User: Which surface does this minibinder cover on its target, an anti-sigma factor from Mesorhizobium sp.?

Target: MWVAGVIRPVLAQALQTVESGKEIELAGISDRFRAIATFRNDKQDLCREFEVDSQDRSTAMSVACRSGDEWRVSFAVVAPGDAGGYAPASSTEALDAYLSAIEAGAPMSAEEEVKALDEIRQKDRK

Starting binder: NSLEFEFVRLAGTITVIIYFYDENGDEVDYMTIVVPRDGGDEEEEEEEALRRARLILSILLNV

Co-folded model of the target and the binder:
């Protein structure tokens, strides 16, 4: 059964823990996750920009926002890769245009981000 | 649950809009994926864009 827009659990864990500017190898798979920035949208939802590099598939640059207790993916663009017809500037332009369209707030400072992620993890503790 | 796809062509890119429907046929969400255009005729281009969009979905979602 497919759950509309809801991110994979392994990515949700990364979104709740990885600081912007940091990269990890995702647990149980060979994909790499890189957090890019954290911001709030015009509804004050917590959103994060991130990149997933899947060596045997593709690289996606994406945005997920918190809705209730779930992360939902709303946008992705093919990031610059080994065989893409994309220049790096084109991927950045598409993402920037999307962020502008949703009226993304200014990126959070590291301190603001840590507090926001701590709050989410406290809510999600089992 | 089902998906529907819409294609919007721009210079150098094609935007795939993915609409998510529940078991009752009601739209519950949508998502946008931007991919490069590879050329070919319209049908070939849409098939390739769909292929790339589905790959991105598998990376981000369990589909």
């Amino acid at each position: 059964m497919w759950v509309a827009g809801v991110i994979r659990p392994v990515l949700a864990q990364a979104l709740q823990t990885v600081e912007s500017g940091k990269e990890i190898e995702l647990a149980g798979i060979s994909d790499r996750f890189r957090a890019i920035a954290t911001f709030r949208n015009d509804k004050q939802d917590l959103c994060r920009e991130f990149e997933v590099d899947s060596q045997d598939r593709s690289t996606a640059m994406s945005v997920a926002c918190r809705s209730g207790d779930e992360w939902r993916v709303s946008f992705a663009v093919v990031a610059p890769g080994d065989a893409g017809g994309y220049a790096p500037a084109s991927s950045t332009e598409a993402l920037d245009a999307y962020l502008s369209a949703i009226e993304a707030g200014a990126p959070m400072s590291a301190e603001e981000e840590v507090k926001a992620l701590d709050e989410i993890r406290q809510k999600d503790r089992k | 649950n089902s998906l529907e796809f819409e294609f919007v062509r721009l210079a150098g890119t094609i935007t795939v809009i993915i609409y998510f429907y529940d078991e009752n046929g009601d739209e519950v969400d949508y998502m946008t994926i931007v991919v490069p255009r590879d050329g070919g005729d319209e049908e070939e281009e849409e098939e390739e864009a769909l292929r790339r969009a589905r790959l991105i979905l598998s990376i981000l979602l369990n589909v």

Expert: It covers a largely hydrophobic sheet and the N-terminal loop. The binder's third strand pairs with target Ser74 to Val78, its helix lies across the sheet, and its tail sits near target Trp2. All structures and outcomes here are computed predictions, not measurements.

User: The first trial gives the binder isoleucine in place of Met31 and glutamate in place of Asn62. What happens?

Expert: Met31, on the third strand, contacts target Val73 and Ser74; Asn62, in the tail, grazes target Trp2, Arg8 and Pro9. The pair is expected to help, making this the incumbent, the best design so far. Ile31 keeps target Val73, while Glu62 meets target Pro9 and forms backbone hydrogen bonds with Val3 and Val6, which may anchor the tail.

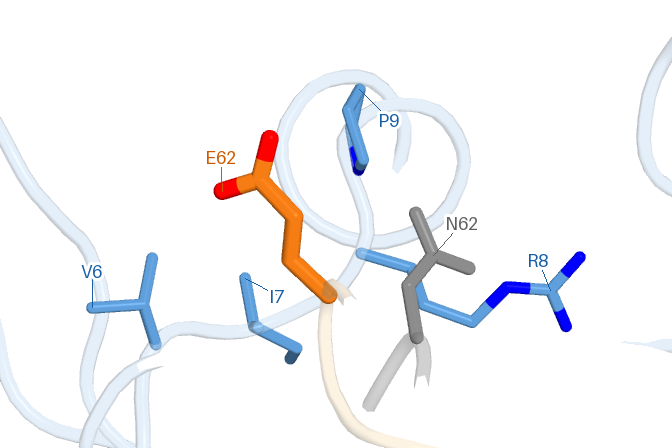
Glutamate (orange) in place of Asn62 (gray), with target Val6 to Pro9 (blue). The close-ups each come from a single predicted structure, whose polar contacts are dashed; the discussion ignores those that don't recur across predictions.

User: What about phenylalanine in place of Leu3 and glutamate in place of Leu57?

Expert: Both leucines, on the first strand and helix respectively, rest against target Trp2. These mutations are expected to hurt. Both replacements still reach Trp2, and Glu57 hydrogen-bonds to the target Val3 backbone, but partly burying a charge may outweigh that gain.

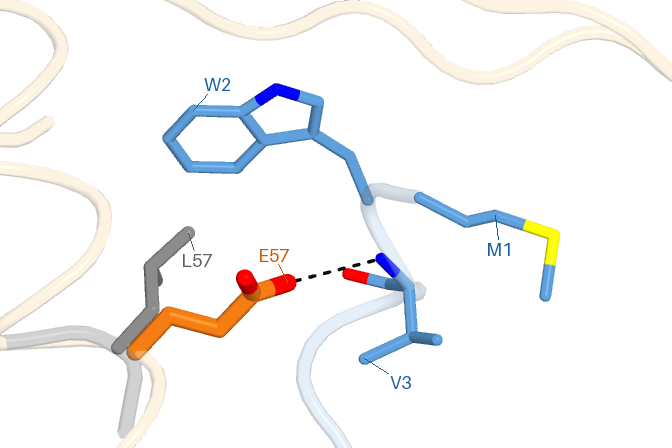
Glutamate in place of Leu57, with target Met1, Trp2 and Val3.

User: And tyrosine in place of Leu3, isoleucine in place of Val35 and glutamine in place of Glu62?

Expert: Leu3 touches target Trp2, Val35 touches target Val78, and Glu62 holds the target's N-terminal loop. No real change is expected, so the incumbent stays. Those contacts survive, including the backbone bonds at position 62, suggesting that its charge is dispensable.

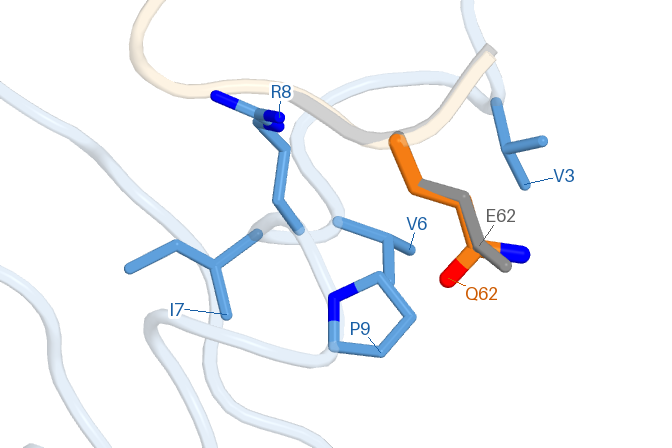
Glutamine in place of Glu62, with target Val3, Val6 and Pro9.

User: How does the helix take arginine in place of Leu57 and tyrosine in place of Ile59?

Expert: Leu57 lies against target Trp2; Ile59 contacts target Val52 and Ser54, its backbone bonding to Arg8. This trial is expected to hurt badly. Arg57 finds no lasting partner, and Tyr59 meets target Val52 and Arg57 but loses the Arg8 bond. Added charge and bulk probably disturb the helix's fit.

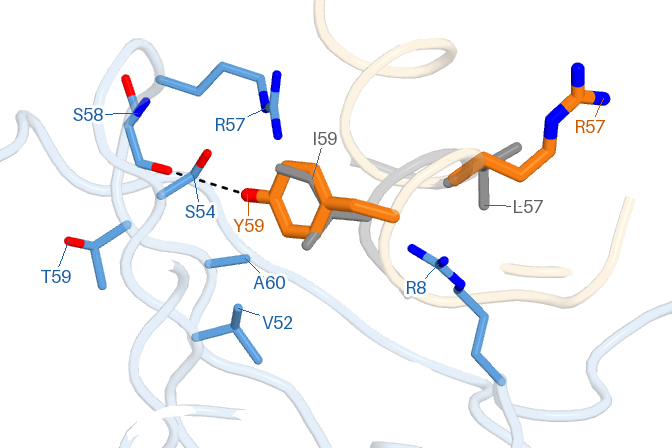
Tyrosine in place of Ile59 and arginine in place of Leu57, with target Arg8, Val52 and Arg57.

User: On the third strand, what of leucine in place of Ile33 and alanine in place of Val35?

Expert: Ile33 skims target Ala76, and Val35 contacts target Val78. Together the mutations are expected to hurt. Both new residues reach Val78, and Leu33 settles against Ala76, so contacts do not explain it. Removing beta-branched side chains may weaken the strand.

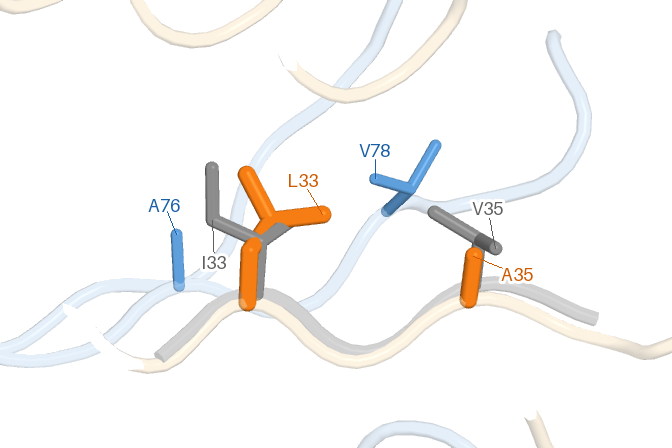
Leucine in place of Ile33 and alanine in place of Val35, with target Ala76 and Val78.

User: Suppose we have leucine in place of Ile59, glutamate in place of Leu61 and glutamine in place of Val63?

Expert: Ile59 meets target Arg8, Val52 and Ser54; Leu61 covers target Trp2, Gly5 and Val73; Val63 brushes the target's N-terminus. The set is expected to hurt. Glu61 now pairs with target Val3 and Val6, while binder Leu60 loses target Arg8 and Phe50. A charge at hydrophobic position 61 may pull the tail out of register.

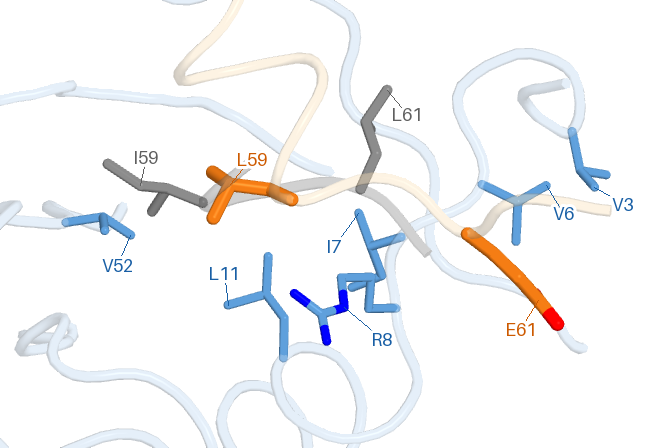
Glutamate in place of Leu61 and leucine in place of Ile59, the old binder overlaid on the new pose, with target Val3, Val6 and Arg8.

User: What follows from tyrosine in place of Val34 and tryptophan in place of Leu57?

Expert: Val34 nestles among target Phe75, Val77 and Ala94, with backbone bonds to Ala76 and Val78; Leu57 touches target Trp2. These are expected to hurt severely. The binder can no longer be placed reliably, so its contacts are unknown. Either large ring might crowd the interface.

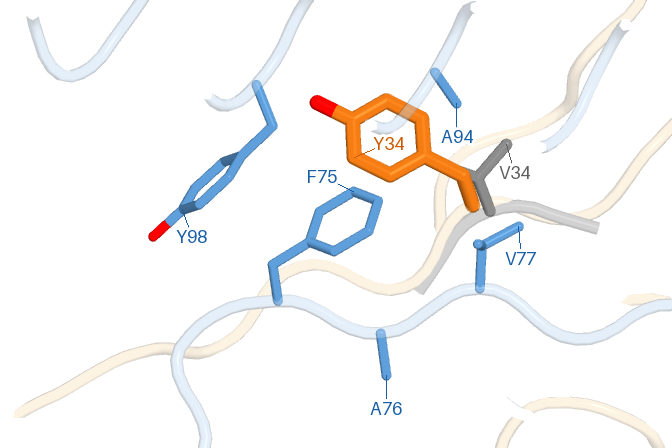
Tyrosine in place of Val34, with target Phe75, Val77 and Ala94.

User: How about isoleucine in place of Thr13 and methionine in place of Arg54?

Expert: Thr13, on the second strand, hardly reaches target Ser90, and helical Arg54 grazes target Trp2. The combination is expected to help and becomes the incumbent. Ile13 rests on Ser90, while Met54 remains marginal. Closer packing at the interface's edge may contribute, though neither mutation is tested alone.

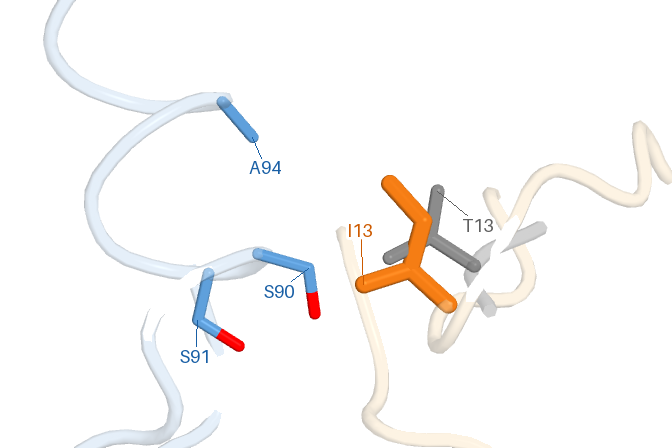
Isoleucine in place of Thr13, with target Ser90, Ser91 and Ala94.

User: And isoleucine in place of Asp29, valine in place of Ile31 and glutamine in place of Ser58?

Expert: Asp29 touches target Ala4 and forms a salt bridge with Arg72; Ile31 contacts target Val73 and Ser74; Ser58 hydrogen-bonds to target Arg57. Replacing them is expected to hurt. The salt bridge, the Val73 contact and the Arg57 bond all vanish, and any of these losses could matter.

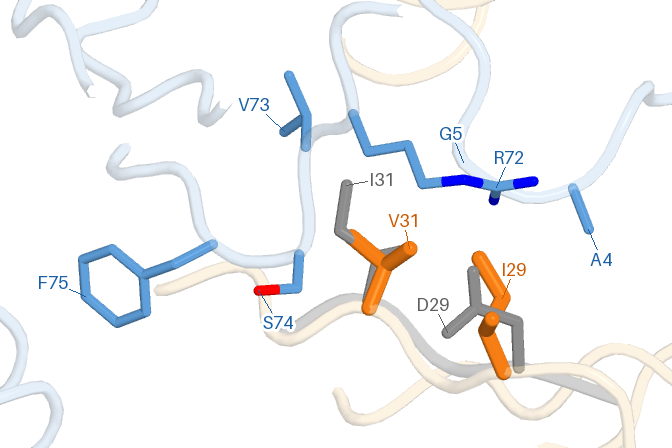
Valine in place of Ile31 and isoleucine in place of Asp29, with target Ala4, Arg72 and Val73.

User: What comes of valine in place of Ile56, leucine in place of Ile59 and asparagine in place of Val63?

Expert: Ile56 contacts target Ala60 and Val78; Ile59 meets target Arg8, Val52, Ser54 and Arg57; Val63 touches target Trp2. This trial is expected to help, and all three carry forward. Val56 keeps Ala60, Leu59 retains its partners except Arg57, and Asn63 bonds to the target Met1 backbone. Several contacts disappear, so the reason is unclear; perhaps the helix sits more comfortably.

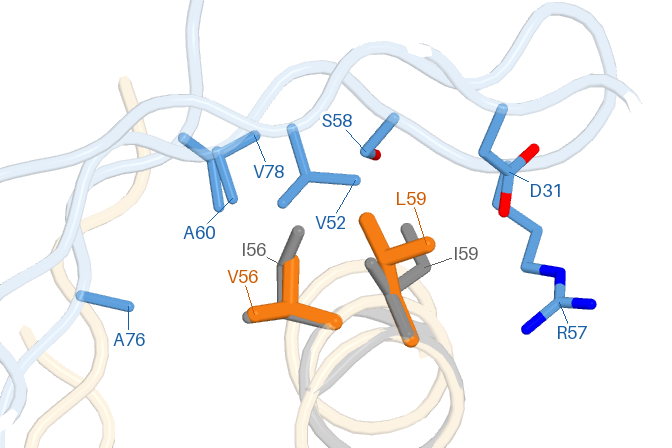
Leucine in place of Ile59 and valine in place of Ile56, with target Val52, Ala60 and Val78.

User: What about tryptophan in place of Phe20, serine in place of Asp29 and phenylalanine in place of Leu61?

Expert: Phe20 and Asp29 touch target Ala4, Asp29 bridges to target Arg72, and Leu61 contacts target Gly5. The set is expected neither to help nor to hurt, and is not kept. Trp20 retains Ala4, and Phe61 adds target Val6, Ile7 and Val73, possibly offsetting the lost salt bridge.

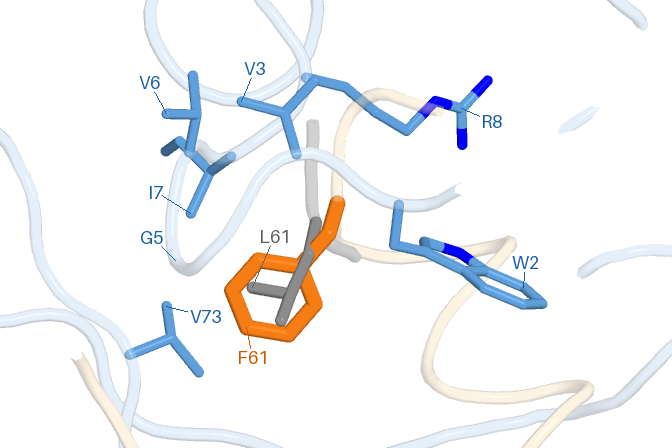
Phenylalanine in place of Leu61, with target Gly5, Val6, Ile7 and Val73.

User: And isoleucine in place of Leu3 with aspartate in place of Leu59?

Expert: Leu3 only brushes target Trp2; Leu59 lies on target Val52 and Ser54 and bonds to Arg8. The mutations are expected to hurt. Ile3 grazes target Met1, and Asp59 trades the leucine's contacts for a salt bridge with target Arg57, probably a poor exchange for nonpolar packing.

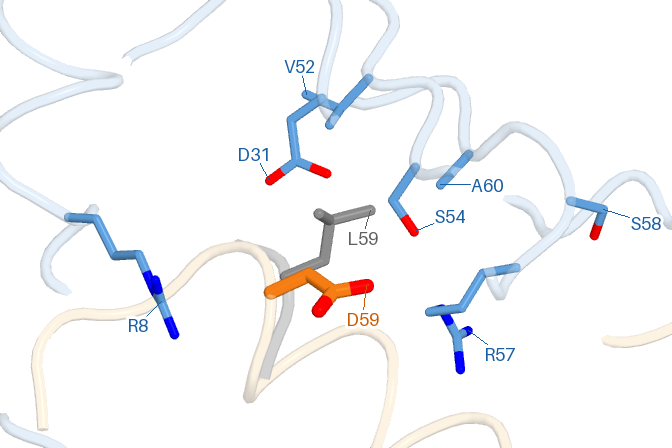
Aspartate in place of Leu59, with target Arg8, Val52, Ser54 and Arg57.

User: How do leucine in place of Phe20 and valine in place of Ile33 fare?

Expert: Phe20, on the second strand, contacts target Ala4; Ile33 skims target Ala76 and Val78. Shrinking both is expected to hurt. Their target contacts are unchanged, so the cost may lie in the binder's own core.

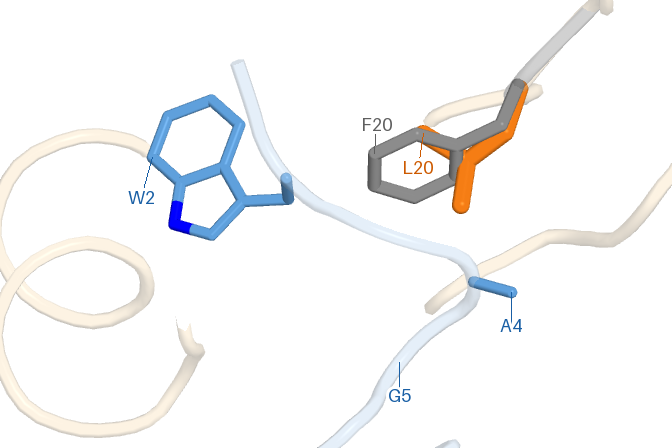
Leucine in place of Phe20, with target Trp2, Ala4 and Gly5.

User: What of serine in place of Asn1 and tyrosine in place of Phe7?

Expert: Asn1 touches target Met1, while Phe7, on the first strand, has no consistent target partner. The pair is expected to help and joins the incumbent. Ser1 scarcely reaches Met1, and Tyr7 stays off the interface. Binder Asp29 gains a bond to the target Gly5 backbone, but some tail contacts fade, so the benefit may be indirect.

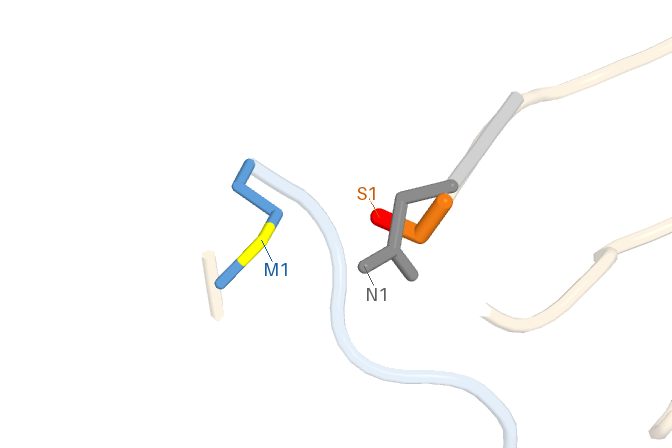
Serine in place of Asn1, with target Met1.

User: Suppose the binder has glutamate in place of Asp29 and valine in place of Leu59?

Expert: Asp29 engages target Ala4, Gly5 and Arg72; Leu59 engages target Arg8 and Ser54. Though conservative, these mutations are expected to hurt. Glu29 keeps the salt bridge but loses the Gly5 bond, and Val59 shifts from Ser54 to target Val52. The longer acid or valine's weaker helix preference could be responsible.

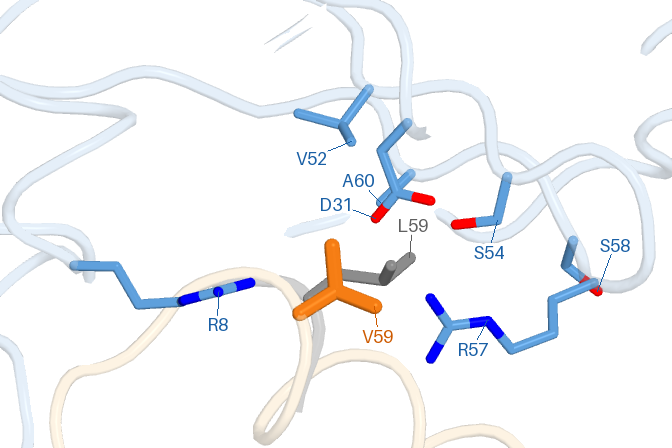
Valine in place of Leu59, with target Arg8, Val52 and Ser54.

User: And leucine in place of Met54 with aspartate in place of Ser58?

Expert: Both helix residues touch target Trp2 in the incumbent. Little difference is expected, and neither mutation is kept. Leu54 holds Trp2 and Asp58 forms a salt bridge with target Arg57, while binder Asp29 loses its bond to target Gly5. Gains and losses may cancel.

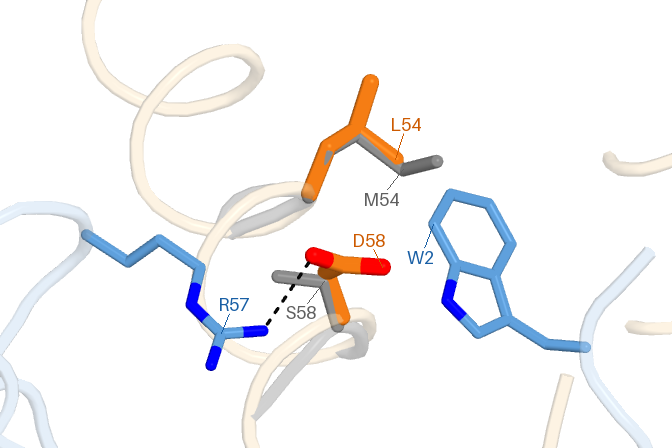
Aspartate in place of Ser58 and leucine in place of Met54, with target Trp2 and Arg57.

User: What happens with arginine in place of Leu55 and tyrosine in place of Leu57?

Expert: Leu55 grazes target Asp56 and Ser58; Leu57 holds target Trp2 through packing and a backbone hydrogen bond. This trial is expected to hurt. Arg55 bonds to target Ser58, but Tyr57 lets go of Trp2 and binder Glu62 loses its bond to target Val3, suggesting a looser hold on that loop.

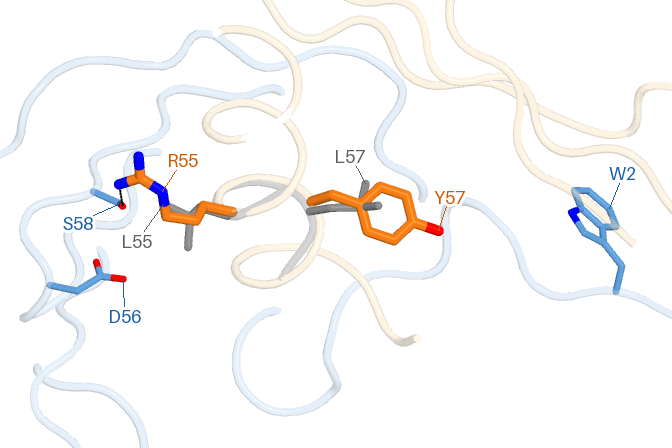
Arginine in place of Leu55 and tyrosine in place of Leu57, with target Trp2, Asp56 and Ser58.

User: How about isoleucine in place of Leu57 and valine in place of Asn63?

Expert: Both existing residues lie against target Trp2. Swapping them is expected to hurt. Neither replacement keeps a stable target contact, although binder Phe20 now reaches Trp2. Side-chain shape seems to matter here, beyond hydrophobicity.

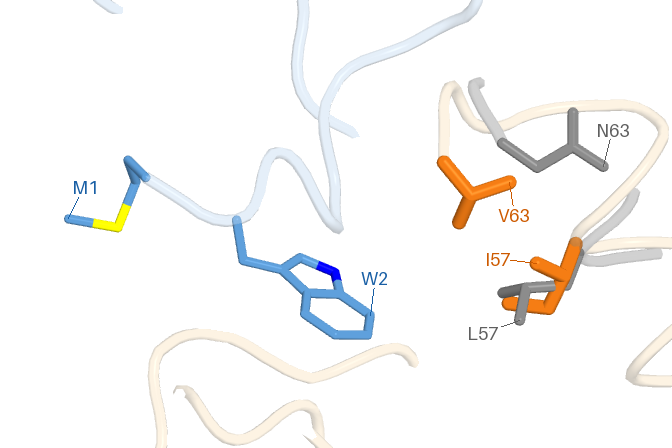
Valine in place of Asn63 and isoleucine in place of Leu57, with target Met1 and Trp2.

User: Which design is best overall?

Expert: The incumbent from the fourteenth trial: SSLEFEYVRLAGIITVIIYFYDENGDEVDYITIVVPRDGGDEEEEEEEALRRAMLVLSLLLEN

It carries Ser1, Tyr7, Ile13, Ile31, Met54, Val56, Leu59, Glu62 and Asn63. Together these are expected to help greatly relative to the start, and the interface is confidently predicted.

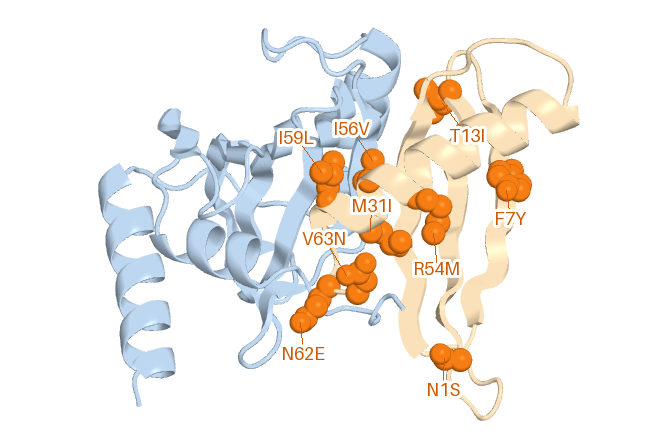
The final complex, with the target pale blue, the binder pale orange and side chains differing from the start as orange spheres.

User: What does this target want from a binder?

Expert: The predictions favor backbone pairing supported by modestly sized nonpolar side chains, though every trial combines mutations, so individual preferences are inferences. Binder Thr32 and Val34 pair with the target strand from Ser74 to Val78, with compact Val34 fitting among target Phe75, Val77 and Ala94. Binder Ile13, Phe20, Ile31 and Pro36 extend the packing, and a short acid at position 29 reaches both target Arg72 and Gly5.

On the helix, they favor Val56 against target Ala60 and leucines at 57, 59 and 60, facing target Trp2, Ser54 and Phe50 respectively, with the latter two leucines also bonding to target Arg8 through their backbones. Binder position 62 pairs with target Val3 and Val6, and appears to accept glutamate or glutamine.

They disfavor charges at binder positions 57, 59 and 61, large rings at 34, 57 and 59, and trimming the strands' hydrophobic side chains. An added contact or salt bridge does not by itself mean stronger predicted binding.